Scientist: A loop methionine offers a greasy side chain at this site on the target, a pyridoxamine 5'-phosphate oxidase N-terminal domain-containing protein from Actinomycetota.

The target sequence is: MALAELQRALDASLAGASPLSKRLFSKGGMDASEVQRFVNRVMGATVATVGPDGRPHAALVLAACDDGTLIFTASPGSALLRNLGLSPAVALTVTAPEHDVTVRGTADRLGQAGELDELVERLHALAKRGRFTPPGWIGELCSVQIEKIFAS

The starting 70-residue minibinder is: SRARRIIRKALDSHRRQLEDPEALTPEEVTQILKSLIRILSIMAENDYPDSEVAEAFELFHKAQEVQDRQ

Predicted complex (target, then binder):
């Protein structure tokens, strides 16, 4: 199950972490279920990508967690998408006063939101209860293949 | 409610700002994006009209386009 995979990523990341990181995250960490609820409550993330000059580039995006899978939006023709075409490497941060989630990994481009009706309907249900599908998930949807995740 | 009035006022303000995107600084665009993310998160937890939810998403995407061009 994908939520179980998220839990394994959290556990593996902590197991391989420095002693300081283990100390920081062992006392206030979130499990996978809590991470998912937190991401869906915040709905926003900062995503960092690698530009053509090798320099980091960051953008604020809409984000969600659908059954353990981290998903974010990217506008058509954006620098974010151009960068992902050159290197799939991403870092993603979801931040609020009570919690922080930090992710490092690679992005998989899922396709245009208009071609992913079932996924878009699930994402809209996470953001808004009901059957109305507003045009909020416009552009391309990307998922994150997690290499490291820390949640506090 | 007070929360709904605050959100309506914020949406109106952001809409007006985004009508002249060339007048916005990068800091102002970042603050609009952060505000709209917070608004969307509140709307996801509460029973807001579909038209206001759609408006908030639309404004967010407009702000993203402005940020990308700066």
């Amino acid at each position: 199950m994908a939520l179980a995979e998220l839990q394994r990523a959290l556990d593996a990341s902590l197991a391989g972490a420095s002693p300081l990181s283990k100390r920081l995250f062992s006392k206030g960490g979130m499990d996978a279920s809590e991470v998912q609820r937190f991401v869906n409550r915040v709905m926003g993330a900062t995503v960092a990508t690698v530009g053509p000059d090798g320099r980091p580039h960051a953008a604020l995006v809409l984000a969600a967690c659908d059954d353990g899978t981290l998903i974010f939006t990217a506008s058509p023709g954006s620098a974010l998408l151009r960068n992902l075409g050159l290197s799939p490497a991403v870092a993603l941060t979801v931040t609020a006063p009570e919690h922080d989630v930090t992710v490092r990994g690679t992005a998989d481009r899922l396709g245009q939101a208009g071609e992913l009706d079932e996924l878009v309907e699930r994402l809209h249900a996470l953001a808004k209860r009901g059957r109305f599908t507003p045009p909020g998930w416009i552009g391309e949807l990307c998922s994150v293949q997690i290499e490291k995740i820390f949640a506090s | 409610s007070r929360a709904r009035r605050i959100i309506r006022k914020a949406l109106d303000s952001h809409r007006r700002q985004l009508e002249d995107p060339e007048a916005l600084t990068p800091e102002e665009v970042t603050q609009i994006l952060k505000s709209l993310i917070r608004i969307l998160s509140i709307m996801a937890e509460n029973d807001y009209p579909d038209s206001e939810v759609a408006e908030a998403f639309e404004l967010f995407h407009k702000a993203q386009e402005v940020q990308d061009r700066q």

How do they meet?

Colleague: The binder's second helix lies against that methionine, target Met43, while its third runs past target Leu60, Leu62 and Ser75. Every structure and outcome here is computed, not measured. Each step edits the running best, and only improvements carry forward.

Scientist: Y48I replaces a binder loop tyrosine that has no stable target contact. Is the variant predicted to bind more tightly than the starting design?

Colleague: No, less tightly, and it cannot be placed reliably on the target. The contacts don't explain this, though the tyrosine may support the binder's own fold.

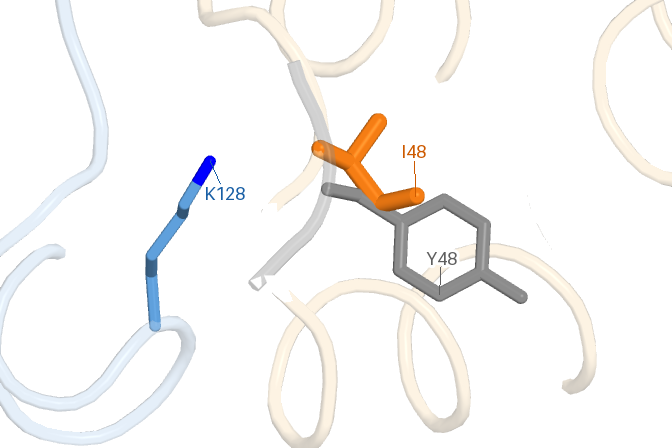
Y48I near target Lys128, with the old side chain gray, the new one orange and target residues blue. These views use one predicted model apiece and draw its polar contacts as dashes; a bond that most other predictions lack is treated as absent in the text.

Scientist: Binder Gln64 hydrogen-bonds to target Ser75 and the Leu60 backbone, while binder Gln67 grazes target Ala59 and Leu60. Following Q64I+Q67L, how does predicted binding compare with the running best?

Colleague: It is far worse, with no dependable pose. Neither new side chain can hydrogen-bond, which may leave polar target groups unpartnered, but the edits aren't separated.

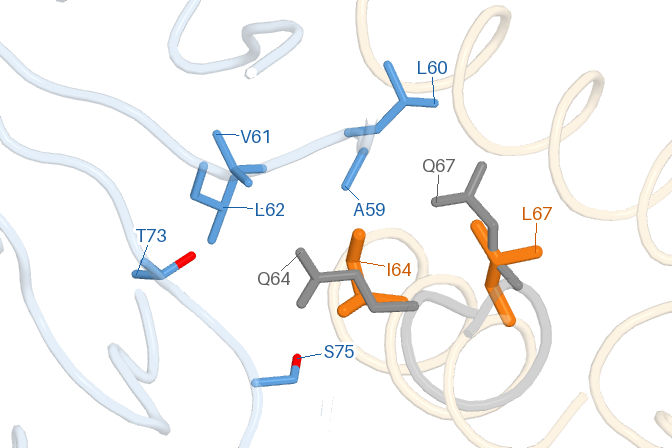
Q64I+Q67L with target Ala59, Leu60 and Ser75.

Scientist: E45A removes a second-helix glutamate that just brushes target Arg41. Is the modelled binder stronger or weaker?

Colleague: Neither; it is about equivalent, so the edit is dropped. The alanine grazes target Ala127, and binder Ser41 and Ala44 settle against target Met43. Other packing is lost, so the shifts may cancel.

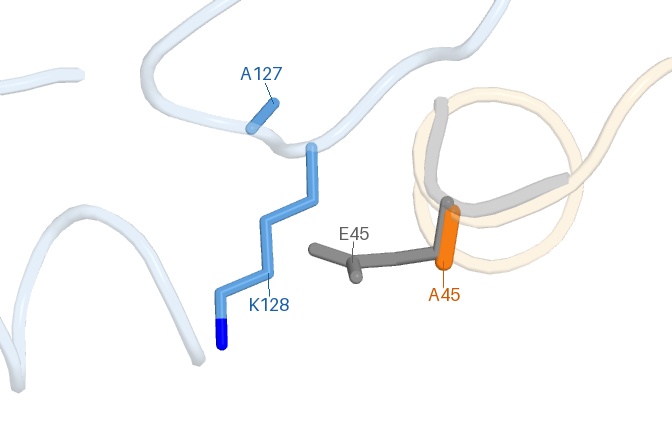
E45A near target Ala127 and Lys128, with the old binder laid onto the new pose.

Scientist: L40F+Q64M changes the leucine resting on target Met43 and the glutamine bonded to target Leu60 and Ser75. Is predicted binding diminished?

Colleague: Yes, diminished, and the binder's placement becomes uncertain. The ring may crowd the site, or methionine may fail to replace glutamine's hydrogen bonds; either edit could be responsible.

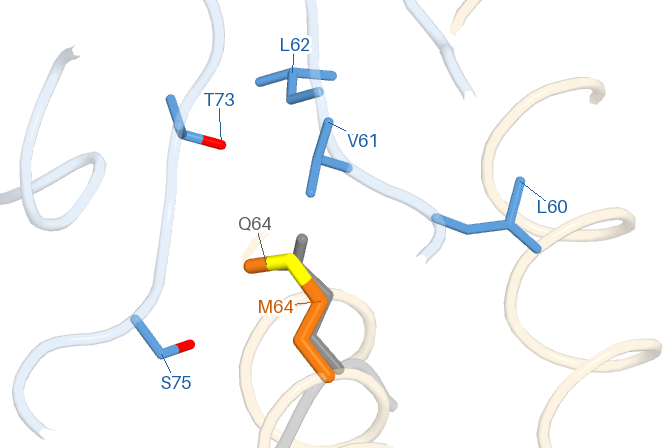
Q64M with target Leu60, Thr73 and Ser75.

Scientist: Binder Ala44, in the second helix, touches target Ala127, while binder Val53, in the third, has no lasting contact. Is the binder expected to be worse after A44N+V53Y?

Colleague: No, it is expected to bind better, and becomes the running best. Binder Asn44 lies against target Met43 and Ala127 and makes a backbone-to-backbone hydrogen bond with target Lys128. Binder Tyr53 reaches target Arg129. The longer side chains plausibly close a gap beside this loop, though neither earns the credit alone.

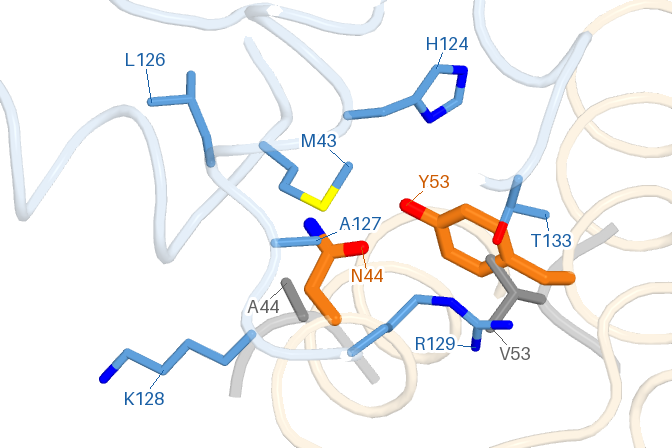
A44N+V53Y with target Met43, Ala127, Lys128 and Arg129.

Scientist: Binder Leu40 now rests on target Met43 and Leu62. Is the L40R variant predicted to bind more tightly?

Colleague: No, far less tightly, and no convincing complex emerges. Those nonpolar neighbours probably cannot accommodate arginine's charge, which is costly to take out of water.

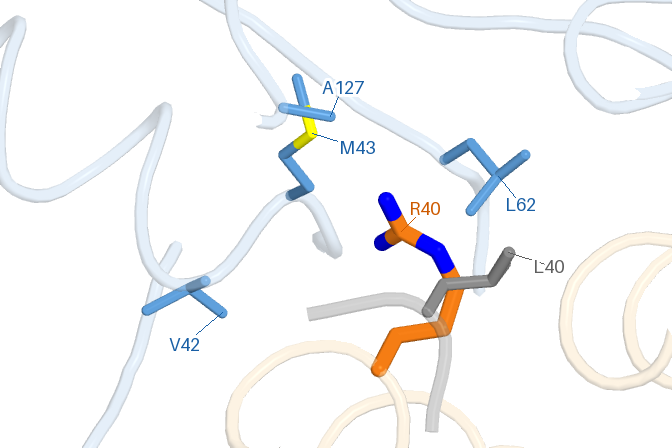
L40R with target Met43 and Leu62.

Scientist: Binder Glu45 grazes target Lys128, binder Tyr53 meets target Arg129, and binder Phe57 covers target Leu62, Gly136 and Trp137. How does E45H+Y53E+F57W compare with the running best?

Colleague: It is predicted to bind worse. Yet the histidine touches target Arg41, the glutamate forms a salt bridge with target Lys128, and the tryptophan spreads from target Met43 to Pro134 and Pro135. Binder Leu40 loses target Met43, so the new contacts may displace more useful ones.

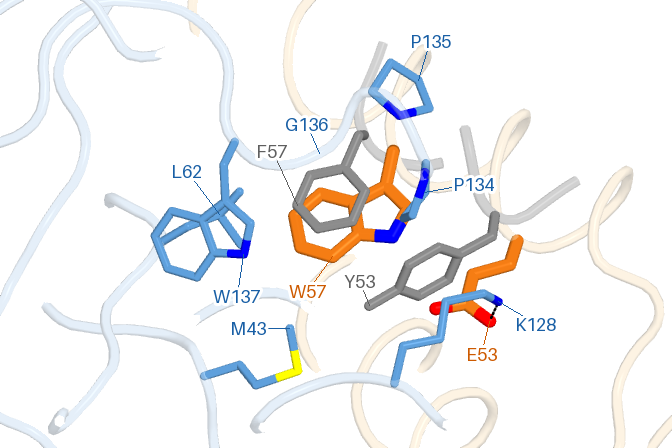
Y53E+F57W with target Met43, Leu62, Lys128 and Pro134.

Scientist: N44I+E45A+Y53M replaces the asparagine against target Met43 and Ala127, the glutamate near target Lys128 and the tyrosine on target Arg129. A stronger binder or a weaker one?

Colleague: A far weaker one in the prediction, without a trustworthy pose. Both residues introduced at the target loop are gone, which may undo their fit.

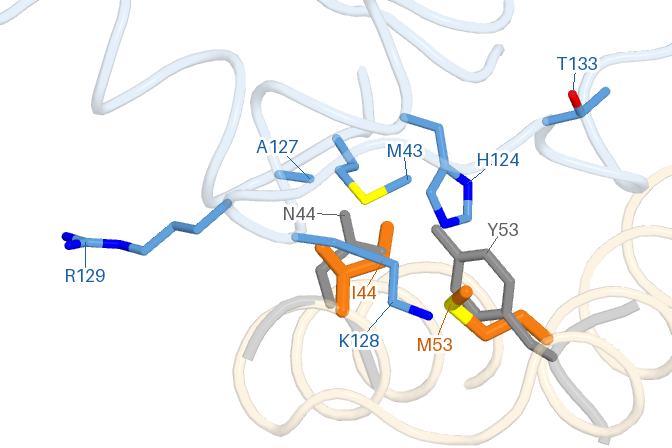
N44I+Y53M with target Met43, Ala127 and Arg129.

Scientist: E45R+D50E+E65D lengthens the third-helix aspartate salt-bridged to target Arg129, and changes glutamates that skim target Lys128 and Ser75. Is computed binding diminished?

Colleague: Yes, diminished. Binder Arg45 only brushes the target, binder Asp65 hydrogen-bonds to target Ser75, and binder Glu50 lies on target Phe132 without the salt bridge. Losing that bridge is a possible cause: keeping a charge need not keep its geometry.

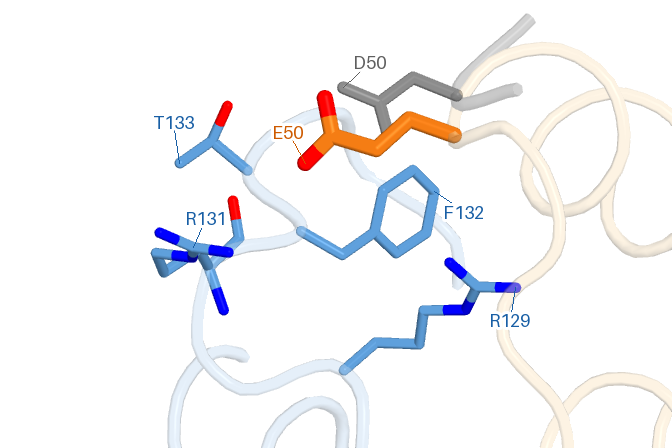
D50E with target Arg129, Arg131 and Phe132.

Scientist: D47G+F57H removes a loop aspartate paired with target Arg131 and changes the ring on target Leu62, Gly136 and Trp137. Is this a worse binder?

Colleague: No, it is predicted to bind about the same, and isn't kept. The glycine makes no stable contact and the histidine only light ones, but binder Tyr53 gains target Phe132, perhaps compensating.

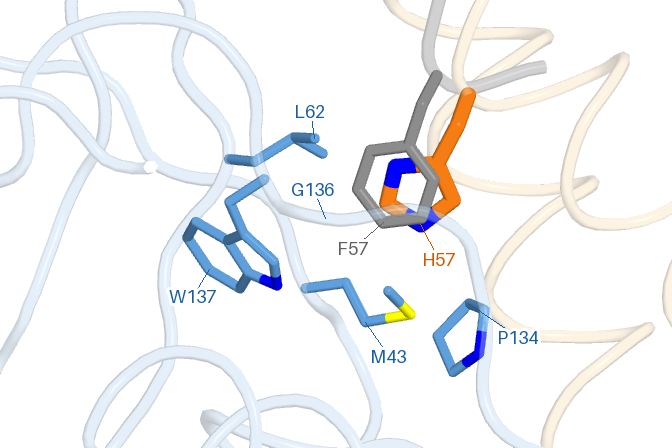
F57H with target Met43, Leu62 and Pro134.

Scientist: Y53Q+F57A takes away the rings against target Arg129 and Leu62. Does the modelled variant bind more tightly?

Colleague: No, far less tightly, and its position is unresolved. Glutamine and alanine probably cannot replace the broad packing surface of the aromatic pair.

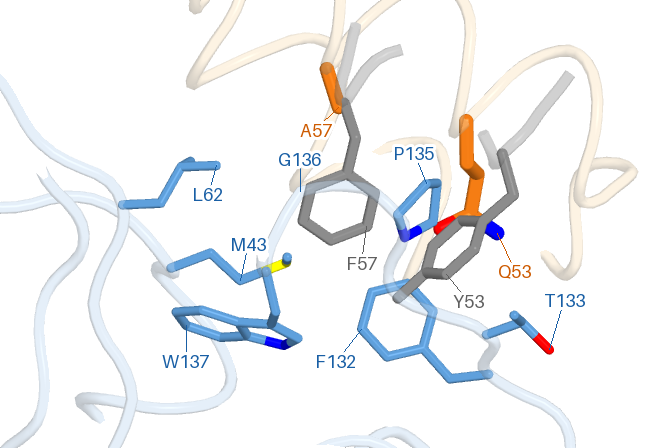
Y53Q+F57A with target Met43, Leu62, Phe132 and Trp137.

Scientist: Binder Ser41, in the second helix, hydrogen-bonds to the backbone of target Arg41. Following S41W, how does binding compare?

Colleague: It is predicted to be worse. Tryptophan leans on target Arg41 without that bond. The backbone of the binder's own Met43 gains a bond to target Arg129, but binder Asn44 loses target Met43. A small polar side chain seems to fit better here.

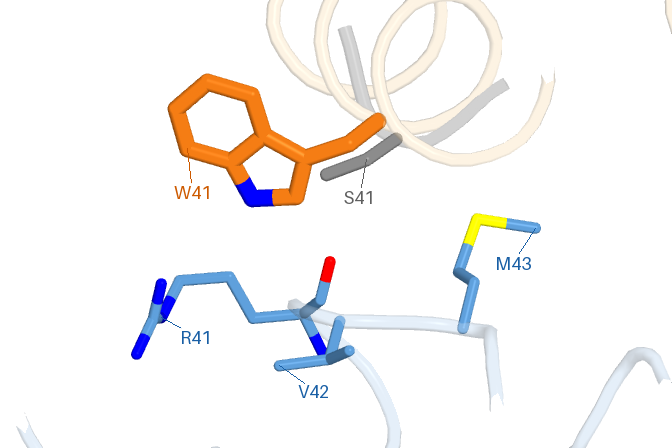
S41W with target Arg41, Val42 and Met43.

Scientist: D50Y+Y53N+F57M changes the aspartate and tyrosine at target Arg129, plus the phenylalanine over target Leu62. Stronger or weaker than the running best?

Colleague: Far weaker, as computed, with no reliable docking. Losing a salt bridge along with the existing aromatic packing is a plausible cause, though the blame can't be divided.

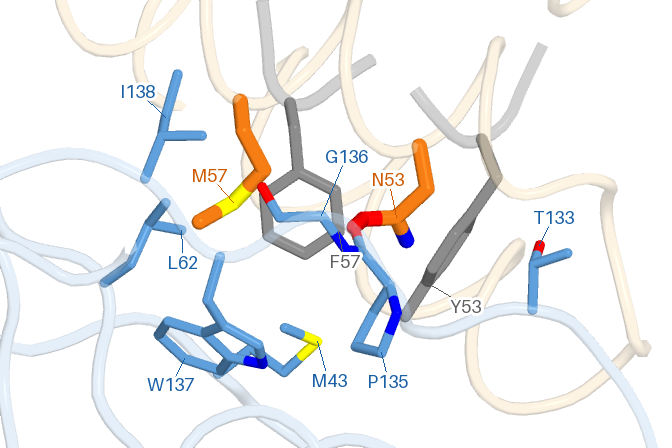
Y53N+F57M with target Met43, Leu62 and Trp137.

Scientist: N44L+D50E alters the asparagine at target Met43, Ala127 and Lys128, and the aspartate paired with target Arg129. Is predicted binding diminished?

Colleague: Yes, greatly, and no clear pose remains. D50E appeared earlier in a milder loss, which casts suspicion on the leucine, although the accompanying edits differed.

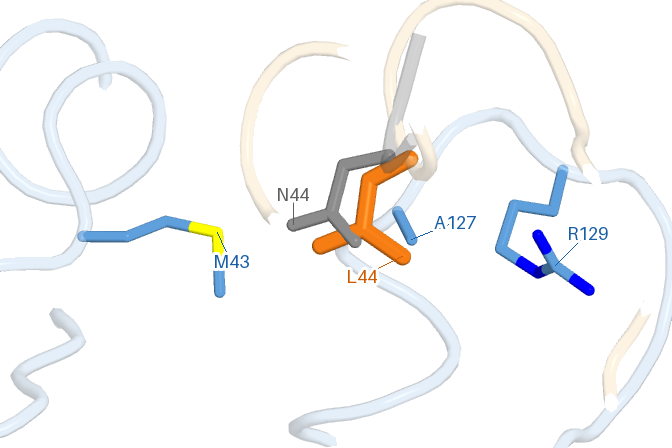
N44L near target Met43, Ala127 and Arg129, with the variant laid onto the earlier design's pose.

Scientist: A23G+N44I changes that same asparagine and a loop alanine with no regular target contact. Is the binder worse afterwards?

Colleague: Yes, it is predicted to bind far worse, and can't be positioned with confidence. Branched, nonpolar isoleucine may fit poorly against the target loop, although the glycine could also loosen the binder.

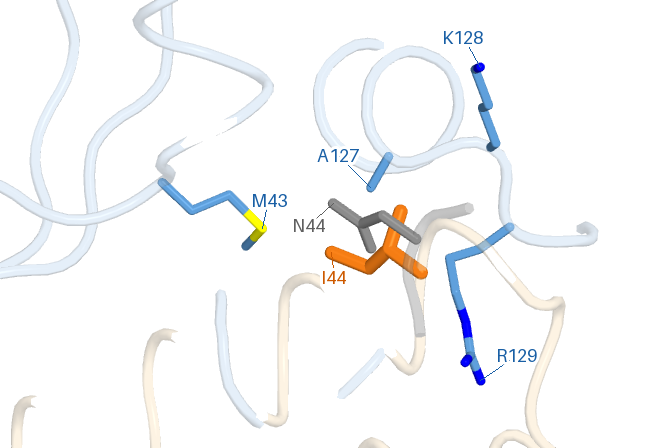
N44I with target Met43, Ala127, Lys128 and Arg129.

Scientist: Y53R+E65Y replaces the tyrosine on target Arg129 and the glutamate skimming target Ser75. Is tighter binding expected?

Colleague: No, it is expected to be less tight. Binder Arg53 still meets target Arg129, binder Tyr65 hardly reaches target Ser75, and binder His61 gains target Thr73. Repulsion between the arginines may contribute.

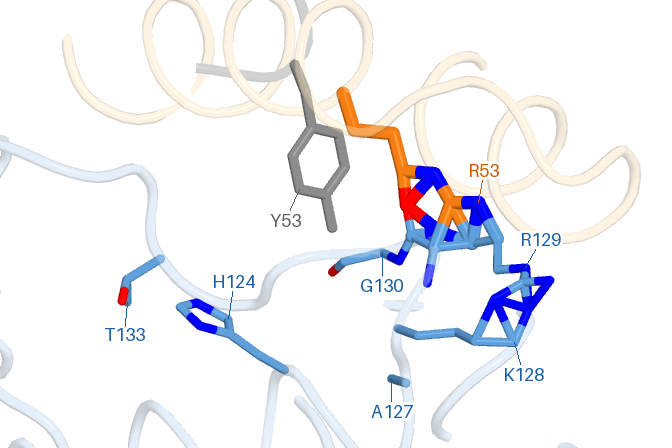
Y53R with target Lys128, Arg129 and Thr133.

Scientist: N44F+Y53V puts a ring in place of the asparagine beside target Met43 and Ala127, and returns the tyrosine on target Arg129 to valine. How does it compare?

Colleague: Modelled binding is far worse, with no credible pose. The starting design docked with valine there, so crowding by phenylalanine is a reasonable suspicion.

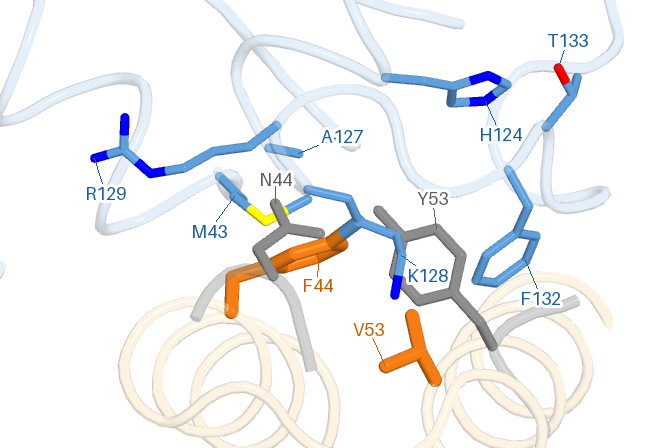
N44F+Y53V with target Met43, Ala127, Arg129 and Phe132.

Scientist: E65P puts proline into the third helix, where glutamate only grazes target Ser75. A stronger binder or a weaker one?

Colleague: A stronger one, by prediction, and the new running best. Proline sits against target Ser75. Binder Ile37 gains target Leu60, while binder His61 and Gln64 gain hydrogen bonds to the backbones of target Ile138 and Ser75, respectively. Proline usually disrupts helices, but here it may seat this stretch more closely.

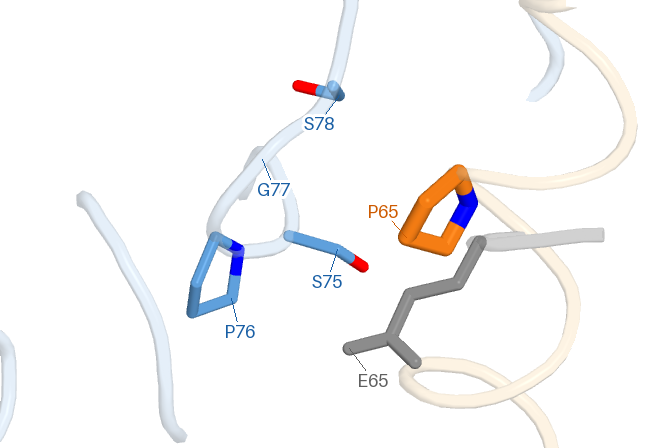
E65P with target Ser75, Pro76, Gly77 and Ser78.

Scientist: Binder Lys9, in the first helix, and Asp20, in a loop, have no steady target partners. Binder His61 touches target Thr73, Ser75 and Ile138, hydrogen-bonding to the serine and the isoleucine's backbone. Is predicted binding diminished in K9E+D20H+H61G?

Colleague: No, it is enhanced in the prediction, and the edits are kept. Binder Gly61 bonds to target Ser75 through its backbone. Binder Tyr53 gains target Met43 and Arg131, and binder Ala54 gains target Pro134, although binder Ile37, Phe57 and Pro65 lose some packing. Removing the histidine's bulk may let the helix resettle, but that edit isn't isolated.

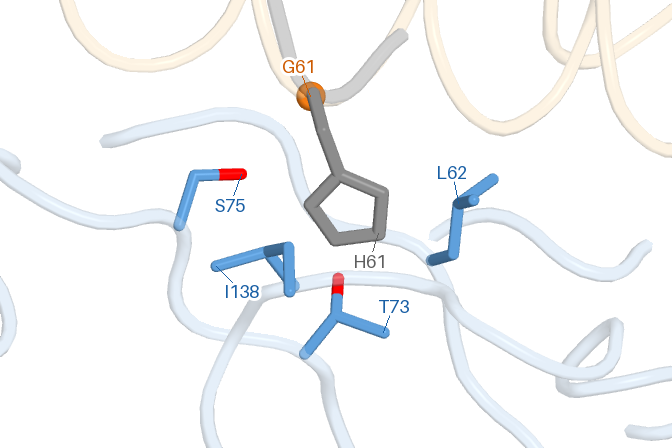
H61G with target Leu62, Thr73, Ser75 and Ile138.

Scientist: Which design is best overall?

Colleague: The one carrying K9E+D20H+A44N+V53Y+H61G+E65P, which is predicted to bind far better than the start and has a confidently modelled interface.

Its sequence is: SRARRIIREALDSHRRQLEHPEALTPEEVTQILKSLIRILSIMNENDYPDSEYAEAFELFGKAQPVQDRQ

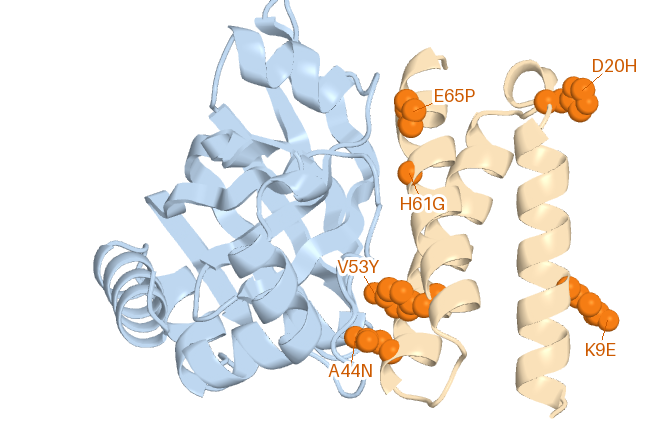
The final complex, with the target pale blue, the binder pale orange and side chains that differ from the start as orange spheres.

Scientist: So what does this target want from a binder?

Colleague: The predictions favor a nonpolar centre, with binder Leu33, Leu40, Phe57 and Phe60 covering target Met43 and Leu60 through Leu62. Toward the target's arginine-bearing loop, they favor compact Asn44, aromatic Tyr53 and acidic Asp50 on the binder, the last pairing with target Arg129 and Arg131. Binder Ser41 and Gln64 supply hydrogen bonds to the target's backbone, and binder Gly61 and Pro65 suit the stretch near target Ser75.

On the binder, they disfavor arginine at 40, tryptophan at 41 and isoleucine at 48. Less certainly, because those edits came in groups, they also disfavor large nonpolar side chains at 44, nonpolar replacements at 64 and giving up the tyrosine at 53.